Researcher: The target is a YdhG-like domain-containing protein, possibly just one domain of it: MTVVDDYISEFPEQTQSIMQQMRTIIHQEAPGVKEKISYGMPTFFTNGNLVHFAGYKKHIGFYPAPSAISQFEDQLKEYKYAKGSVQFPLNQPIPYDLIRKMVQFRVKESDL

The starting nanobody, numbered sequentially along its chain, is: EVQLVESGGGLVQAGGSLRLSCVASGIILNEDLNAWYRQPPGNERDWVATIIDDDTGEADSVKGRFTVSRDNAKNTLYLQMNSLEPEDTATYYCWDAMHEIWGQGTLVTVSS

This is the structural model for those sequences.
């Protein structure tokens, strides 16, 4: 059981399922990515940090770096977002395809 | 010159409160993740709290007692510490993830 497993286990079942799906997407799009807890939240990294996510009472925080937020801003307008963050409400469908595209962008940006 | 300067530490009785400040110069704090860490005497630095845009999180040992916030107009990170306990005695450090820099630290001593 990893430290990320321990983190996820503290949340309600719905939130755990969402987090495990996001985790799966990150590993699919970033082969060889490693996991740790940094800043109190799941962190996915290669030579440097790639993305983070965190669970909250009513939303998931996704932190794909400011460059990804800027790149996908048109698709984020229905969510609460800021320079380096976007919130996905737990009472709405999670946009897994958008998350995947943002992770893909970060992977390509980081390979340079 | 780029630096983070913590202030607000000092001696306080158990049950008391302190507000720590971390003023940044040469960089802007509102670009990515900021955090507070603390180093108890003779121990390693431990994560205390994180802020990234509107999302915040605190370590379990301080949850409900400590609150992190950021004032972008003043380029300042804050840690409000309430209901202080002797176990909170430590040097508190400000961290900026974007630029990977630490402040010099401010000593907090909580007496019983």
């Amino acid at each position: 059981m990893t430290v990320v497993d321990d983190y996820i286990s503290e949340f309600p079942e719905q939130t755990q399922s969402i987090m495990q799906q996001m985790r799966t997407i990150i590993h699919q799009e970033a082969p060889g990515v490693k996991e740790k807890i940094s800043y109190g939240m799941p962190t996915f990294f290669t030579n440097g940090n790639l993305v983070h996510f965190a669970g909250y009472k009513k939303h998931i925080g996704f932190y794909p770096a400011p460059s990804a937020i800027s790149q996908f801003e048109d698709q984020l307008k229905e969510y609460k977002y800021a320079k380096g963050s976007v919130q996905f409400p737990l009472n709405q469908p999670i946009p897994y395809d958008l998350i995947r595209k943002m992770v893909q962008f970060r992977v390509k940006e980081s390979d340079l | 010159e780029v630096q983070l300067v913590e202030s607000g530490g000092g001696l306080v009785q158990a049950g008391g409160s302190l507000r720590l400040s971390c003023v940044a110069s040469g960089i802007i704090l509102n670009e990515d993740l900021n955090a507070w860490y603390r180093q108890p005497p003779g121990n390693e630095r431990d994560w205390v709290a994180t802020i990234i845009d509107d999302d915040t999180g605190e370590a379990d040992s301080v949850k409900g007692r400590f609150t992190v916030s950021r004032d972008n107009a003043k380029n300042t990170l804050y840690l409000q510490m309430n209901s202080l306990e002797p176990e909170d005695t430590a040097t508190y450090y400000c961290w900026d993830a974007m630029h990977e820099i630490w402040g010099q630290g401010t000593l907090v001593t909580v007496s019983s």

Modeller: All the structures and binding outcomes here are computed predictions, and none is measured in an assay.

Researcher: Could N30W give the binder a tighter hold on the target?

Modeller: No, the predicted hold is looser. The binder's N30, in CDR1, only grazes the target's K83, and tryptophan finds no steady contact. The binder's D53 also loses a hydrogen bond to the target's S85, so the large ring may disturb the neighbouring loop. The starting design remains the baseline.

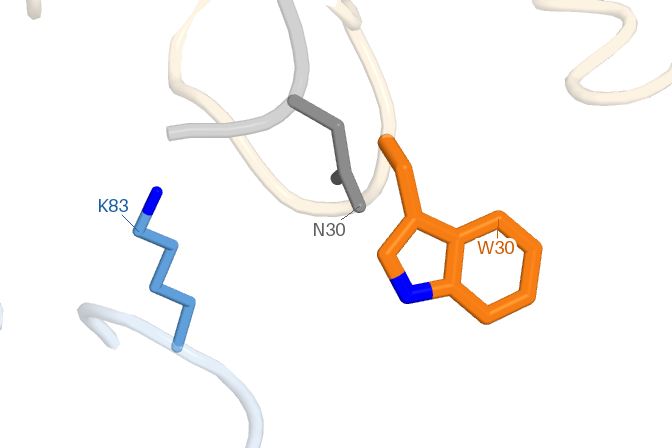
N30W near the target's K83, with the old side chain gray, the new one orange and target residues blue, as in all the close-ups. Here and below, any dashes link polar atoms that lie close in one sampled model; only those that persist from model to model count as bonds in the text.

Researcher: L33A with D53E: keep or toss, binding-wise?

Modeller: Toss; predicted binding is far worse, with no reliable pose. In the baseline, L33 in CDR1 rests against the target's Y39, while D53 in CDR2 packs and hydrogen-bonds along the target's loop from A82 to S85. Alanine offers less hydrophobic surface and glutamate moves the carboxylate outward, but this trial cannot separate their effects.

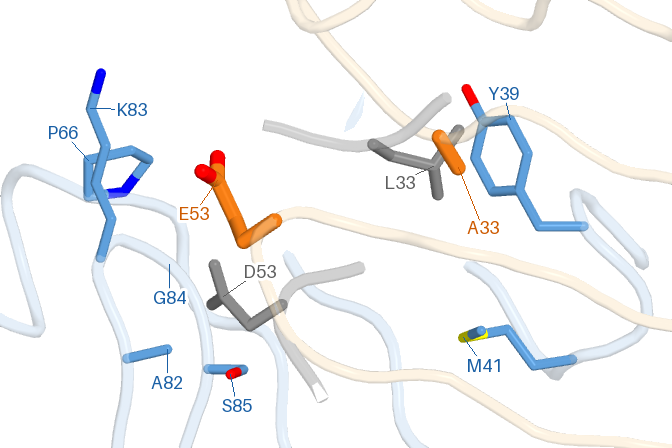
L33A and D53E with the target's Y39, M41, P66 and A82 to S85.

Researcher: Quick sanity check on L33D: gain, loss, or wash?

Modeller: A large predicted loss, and the binder has no convincing placement. Leucine gives the target's Y39 ring a nonpolar neighbour. Aspartate puts a charge there, which is probably costly to shield from water. L33 stays.

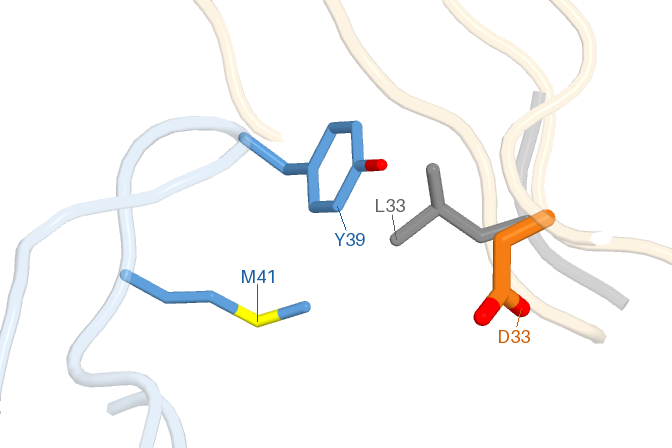
L33D laid onto the baseline pose, beside the target's Y39 and M41.

Researcher: Before D54Y with D55Y goes on an order sheet, does the pair hurt binding?

Modeller: Yes, predicted binding suffers badly, and the pose becomes uncertain. Both sit in CDR2. D54 forms a salt bridge with the target's K80, while D55 packs against the target's Y56 and Y63 and hydrogen-bonds to its H59, Y63 and Q87. Tyrosines remove both charges and add bulk, and either could be responsible. Neither is kept.

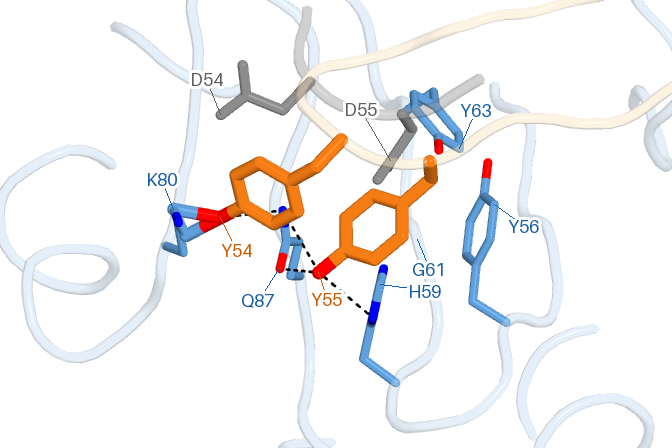
D54Y and D55Y with the target's Y56, H59, G61, Y63, K80 and Q87.

Researcher: How does I52L with T56S look for binding?

Modeller: Very poor; modelled binding deteriorates sharply and no dependable pose emerges. In CDR2, I52 lies against the target's Y63, and T56 just brushes the target's Y56. Both substitutions are conservative, but both remove a branch next to the backbone, which might alter the loop's shape or fit. Their effects can't be told apart, and the baseline stands.

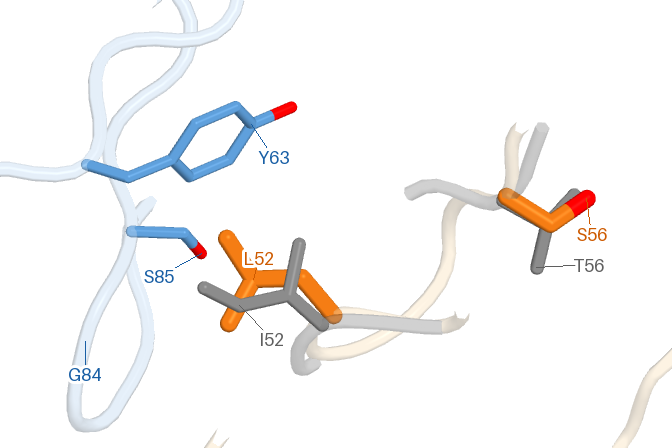
I52L and T56S laid onto the baseline pose, near the target's Y63, G84 and S85.

Researcher: Could N30K tighten the binder's hold?

Modeller: No, the predicted hold is far looser, without a trustworthy pose. Lysine brings a positive charge near the target's K83, so repulsion is plausible. Uncharged tryptophan also loses ground here, however, so the loop may simply be better suited by the small asparagine.

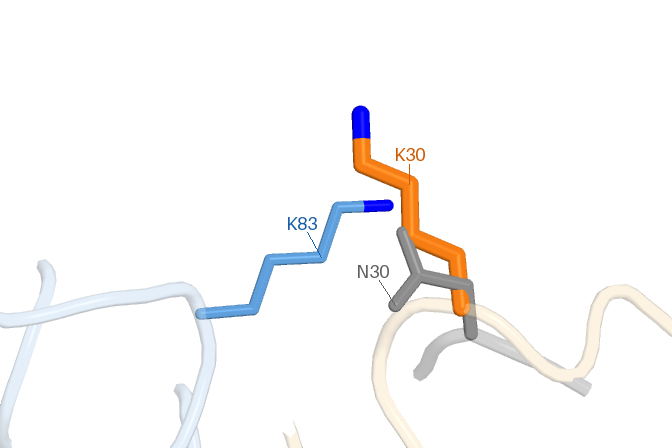
N30K laid onto the baseline pose, near the target's K83.

Researcher: T50Q: keep or toss?

Modeller: Toss; computed binding worsens greatly, and the binder doesn't settle into a clear position. T50 in CDR2 packs against the target's Y39 and hydrogen-bonds to its backbone. Glutamine can also form hydrogen bonds, but its flexible, polar end may be a poor substitute for that close fit.

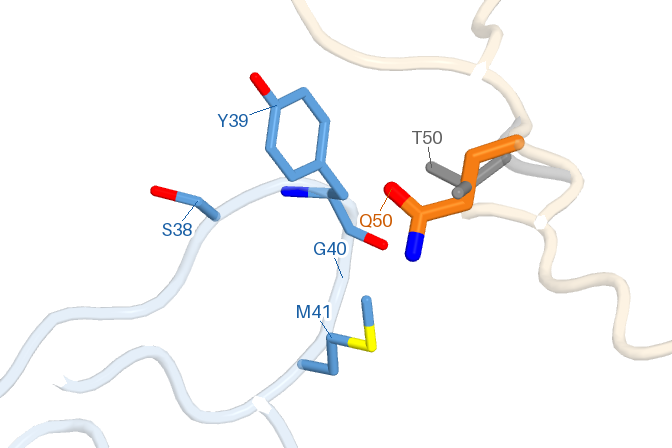
T50Q laid onto the baseline pose, beside the target's S38, Y39, G40 and M41.

Researcher: Is D55F a gain, a loss, or a wash?

Modeller: A heavy predicted loss, with the pose left in doubt. A ring might seem suited to the target's Y56 and Y63, but phenylalanine's side chain cannot replace the aspartate's hydrogen bonds to the target's H59, Y63 and Q87. This site appears to need a polar partner, and D55 stays.

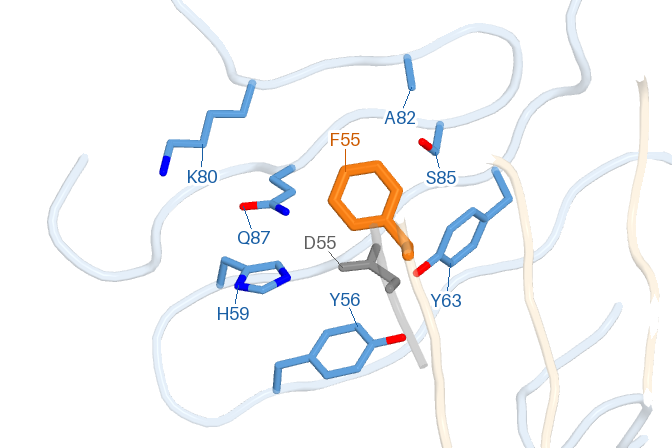
D55F with the target's Y56, H59, Y63, K80, A82, S85 and Q87.

Researcher: Before I order E100K, does it hurt binding to the target?

Modeller: No, it is predicted to help. Position 100 is in the binder's CDR3, and neither glutamate nor lysine makes steady contact with the target, so the contacts don't explain the gain. The charge reversal might act through the loop's shape or longer-range electrostatics. E100K joins the baseline.

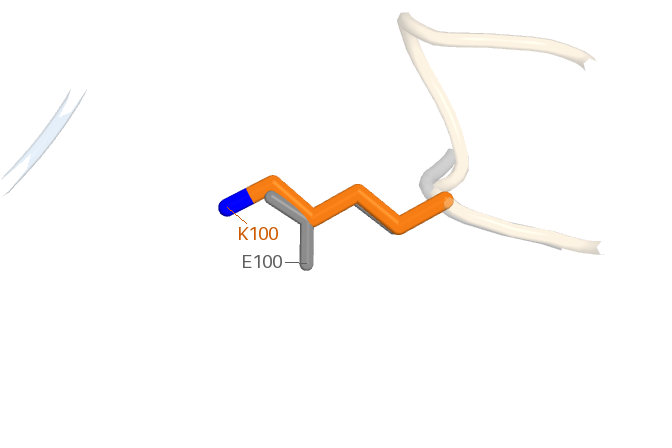
E100K, with no target residue close enough to be drawn.

Researcher: How does D32N look?

Modeller: Very promising: predicted binding improves greatly. D32 in CDR1 has no steady target contact, whereas asparagine hydrogen-bonds to the target's K83. The binder's E31 trades its salt bridge with K83 for a hydrogen bond to that residue's backbone and packing against the target's A82. The binder's I52 gains contact with the target's M41, while D53 loses its bonds to the backbone of the target's G84 and S85. Removing the charge seems to let both loops settle differently. D32N is carried forward.

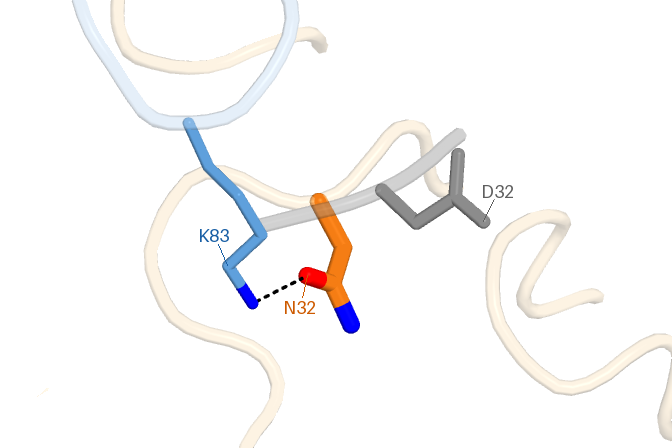
D32N beside the target's K83.

Researcher: Could E31Q give a tighter hold?

Modeller: No, the predicted hold stays similar. Like glutamate, glutamine at this CDR1 position packs against the target's A82 and K83 and hydrogen-bonds to the K83 backbone. That suggests the charge is dispensable in this arrangement. The baseline keeps E31.

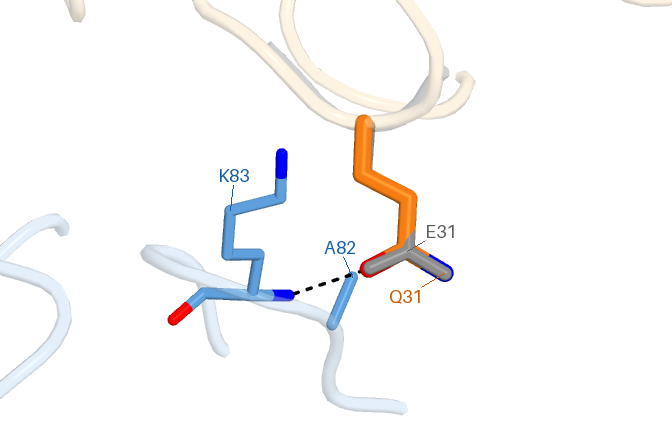
E31Q with the target's A82 and K83.

Researcher: T50Y: keep or toss, binding-wise?

Modeller: Either; modelled binding is about the same. Tyrosine gives up threonine's bond to the backbone of the target's Y39, but still packs on that residue, reaches the target's M41 and hydrogen-bonds to its Y56. The binder's D55 picks up packing against the target's Y63, while E31 and N32 lose contacts with the target's A82 and K83. The gains and losses appear to cancel. Since a ring fits, size alone cannot explain the glutamine result. T50 stays.

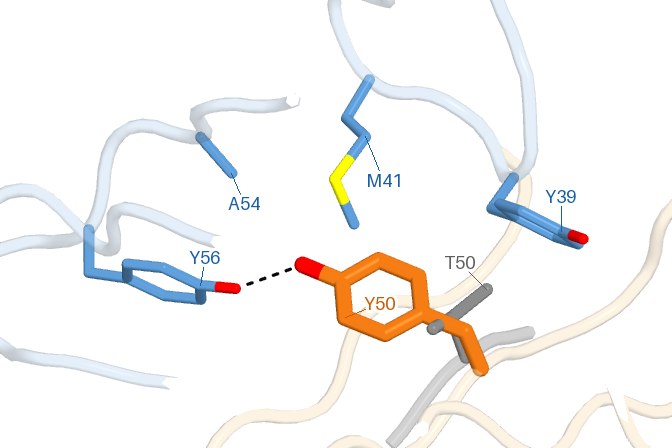
T50Y with the target's Y39, M41, A54 and Y56.

Researcher: Quick check on D53G with A97E: gain, loss, or wash?

Modeller: A predicted gain. In the baseline, D53 forms a salt bridge with the target's K80 and packs on its A82; glycine only skims the target's A82 and S85. In CDR3, A97 hardly reaches the target's Y39, whereas the longer glutamate packs against it. The binder's D55 gains packing on the target's Y63, while N32 loses its bond to the target's K83 and I52 its contact with the target's M41. A more flexible CDR2 or fuller coverage of Y39 could help, but neither substitution is tested alone. Both enter the baseline.

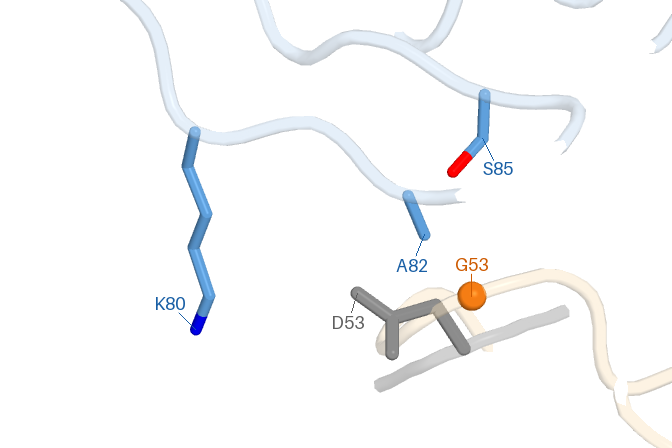
D53G with the target's K80, A82 and S85.

Researcher: Before ordering N30W on this baseline, I'd like to know: does it hurt?

Modeller: Yes, predicted binding suffers. This time tryptophan packs against the target's K83, which asparagine only grazes, so the contacts don't account for the loss. An added contact need not mean a better design, and N30 stays.

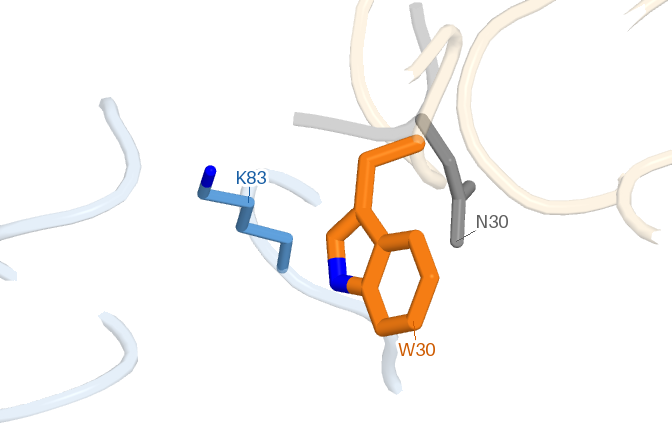
N30W on the updated baseline, beside the target's K83.

Researcher: How does D54S look for binding?

Modeller: Unremarkable, with predicted binding about unchanged. Serine replaces the aspartate's packing and salt bridge at the target's K80 with hydrogen bonds to the target's K80 and Q87. A small polar side chain seems sufficient, even without a charge. The baseline retains D54.

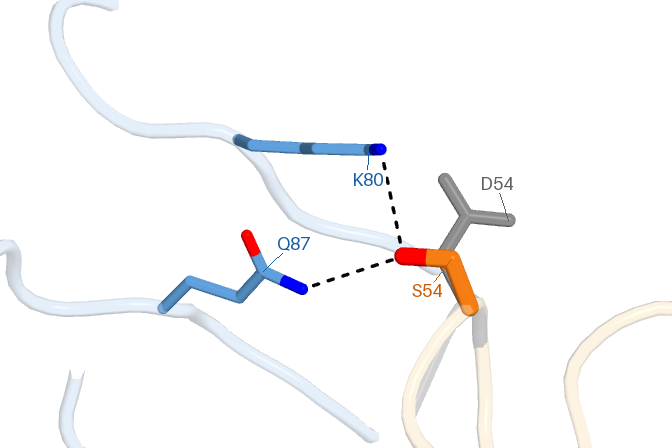
D54S with the target's K80 and Q87.

Researcher: Could I52E strengthen the hold?

Modeller: No, the predicted hold is much looser, and no credible pose is found. Isoleucine sets a hydrocarbon surface against the target's Y63. Glutamate probably suits that ring poorly, and it adds another negative charge close to the binder's D54 and D55. I52 stays.

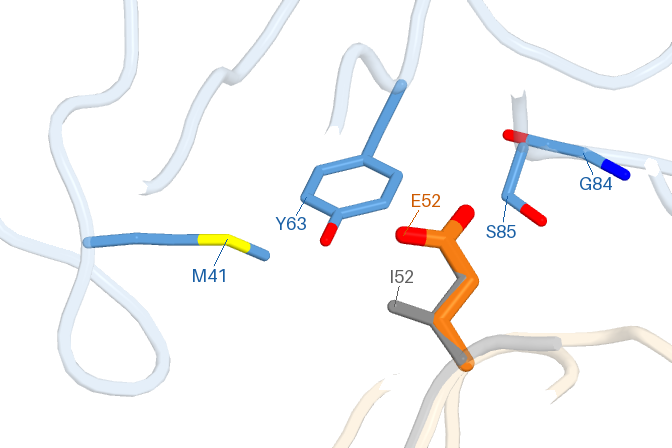
I52E laid onto the baseline pose, near the target's M41, Y63, G84 and S85.

Researcher: D55F on the current baseline: keep or toss?

Modeller: Toss; predicted binding is again far worse, with an unreliable pose. The aspartate still bonds to the target's H59, Y63 and Q87, and the substitutions adopted elsewhere evidently don't compensate for removing it.

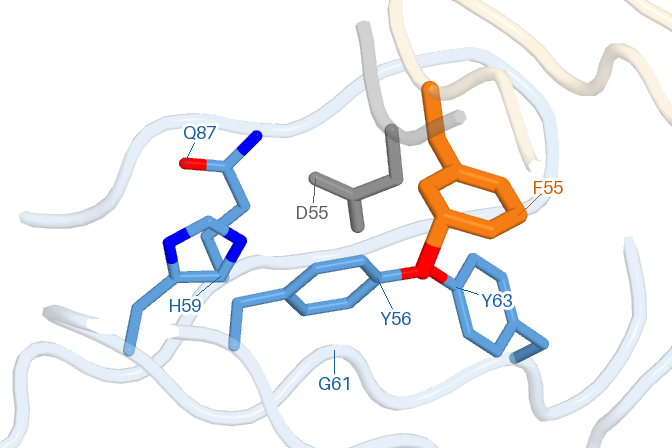
D55F with the target's Y56, H59, G61, Y63 and Q87.

Researcher: And D55E: gain, loss, or wash?

Modeller: A predicted loss, though milder than with phenylalanine. Glutamate keeps the hydrogen bonds to the target's H59 and Y63 and packs against its Y56, H59, Y63 and Q87. It loses the bond to Q87, which the binder's D54 picks up. The extra carbon probably carries the carboxylate past its best position, so length seems to matter as well as charge. D55 is retained.

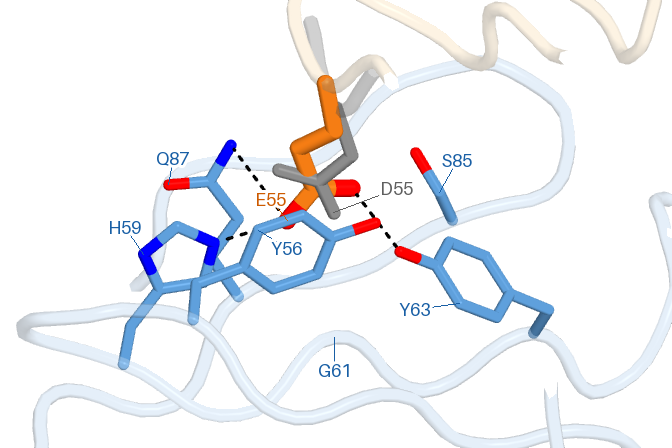
D55E with the target's Y56, H59, G61, Y63, S85 and Q87.

Researcher: Before D55L goes on the order sheet, does it hurt binding?

Modeller: Yes, predicted binding suffers severely, and the binder's placement is uncertain. Leucine branches like aspartate and is fairly close in size, but it offers no hydrogen-bonding group to the target's H59, Y63 or Q87. A similar shape is apparently not enough, and the baseline is unchanged.

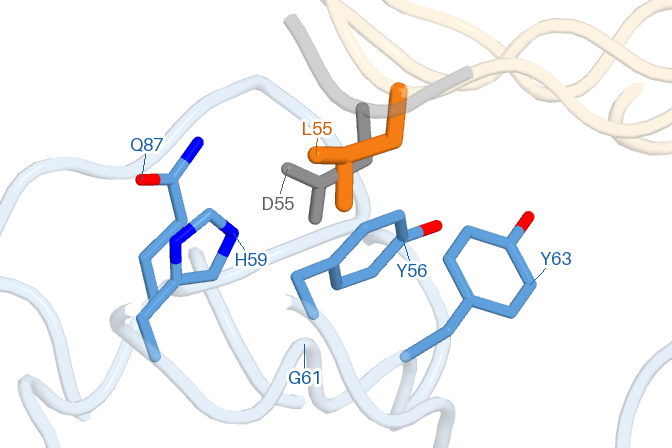
D55L with the target's Y56, H59, G61, Y63 and Q87.

Researcher: Which design comes out best overall?

Modeller: The one carrying D32N, D53G, A97E and E100K. It is predicted to bind far better than the start, with a confidently modelled interface.

Its sequence is: EVQLVESGGGLVQAGGSLRLSCVASGIILNENLNAWYRQPPGNERDWVATIIGDDTGEADSVKGRFTVSRDNAKNTLYLQMNSLEPEDTATYYCWDEMHKIWGQGTLVTVSS

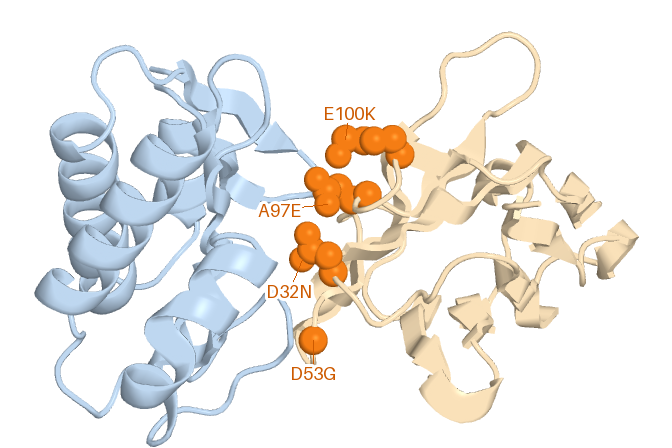
The whole final complex, with the target pale blue, the binder pale orange and the side chains that differ from the start as orange spheres.

Researcher: So what does this target want from a binder?

Modeller: The predictions favor two main areas of contact. One is the target's loop residue Y39, surrounded by the binder's L33, W47, T50, W95 and E97, with hydrogen bonds from T50 and W95. They favor leucine at 33, and threonine or tyrosine at 50. The framework residue W47 and CDR3's W95 are never varied, so their importance is inferred from contacts alone.

The other is the target's strand surface at H59, Y63 and Q87. There the predictions favor aspartate at binder position 55, hydrophobic isoleucine at 52, and a small polar residue, aspartate or serine, at 54 beside the target's K80.

Around the edges, they favor asparagine at binder position 30, glutamate or glutamine at 31, and neutral asparagine at 32, which in the best design joins the binder's M98 against the target's helical P66. They also favor lysine at 100, and G53 with E97 as a pair.

The binder substitutions they argue against are an acidic residue at 33 or 52, glutamine at 50, tryptophan or lysine at 30, and a longer or nonpolar side chain in place of D55.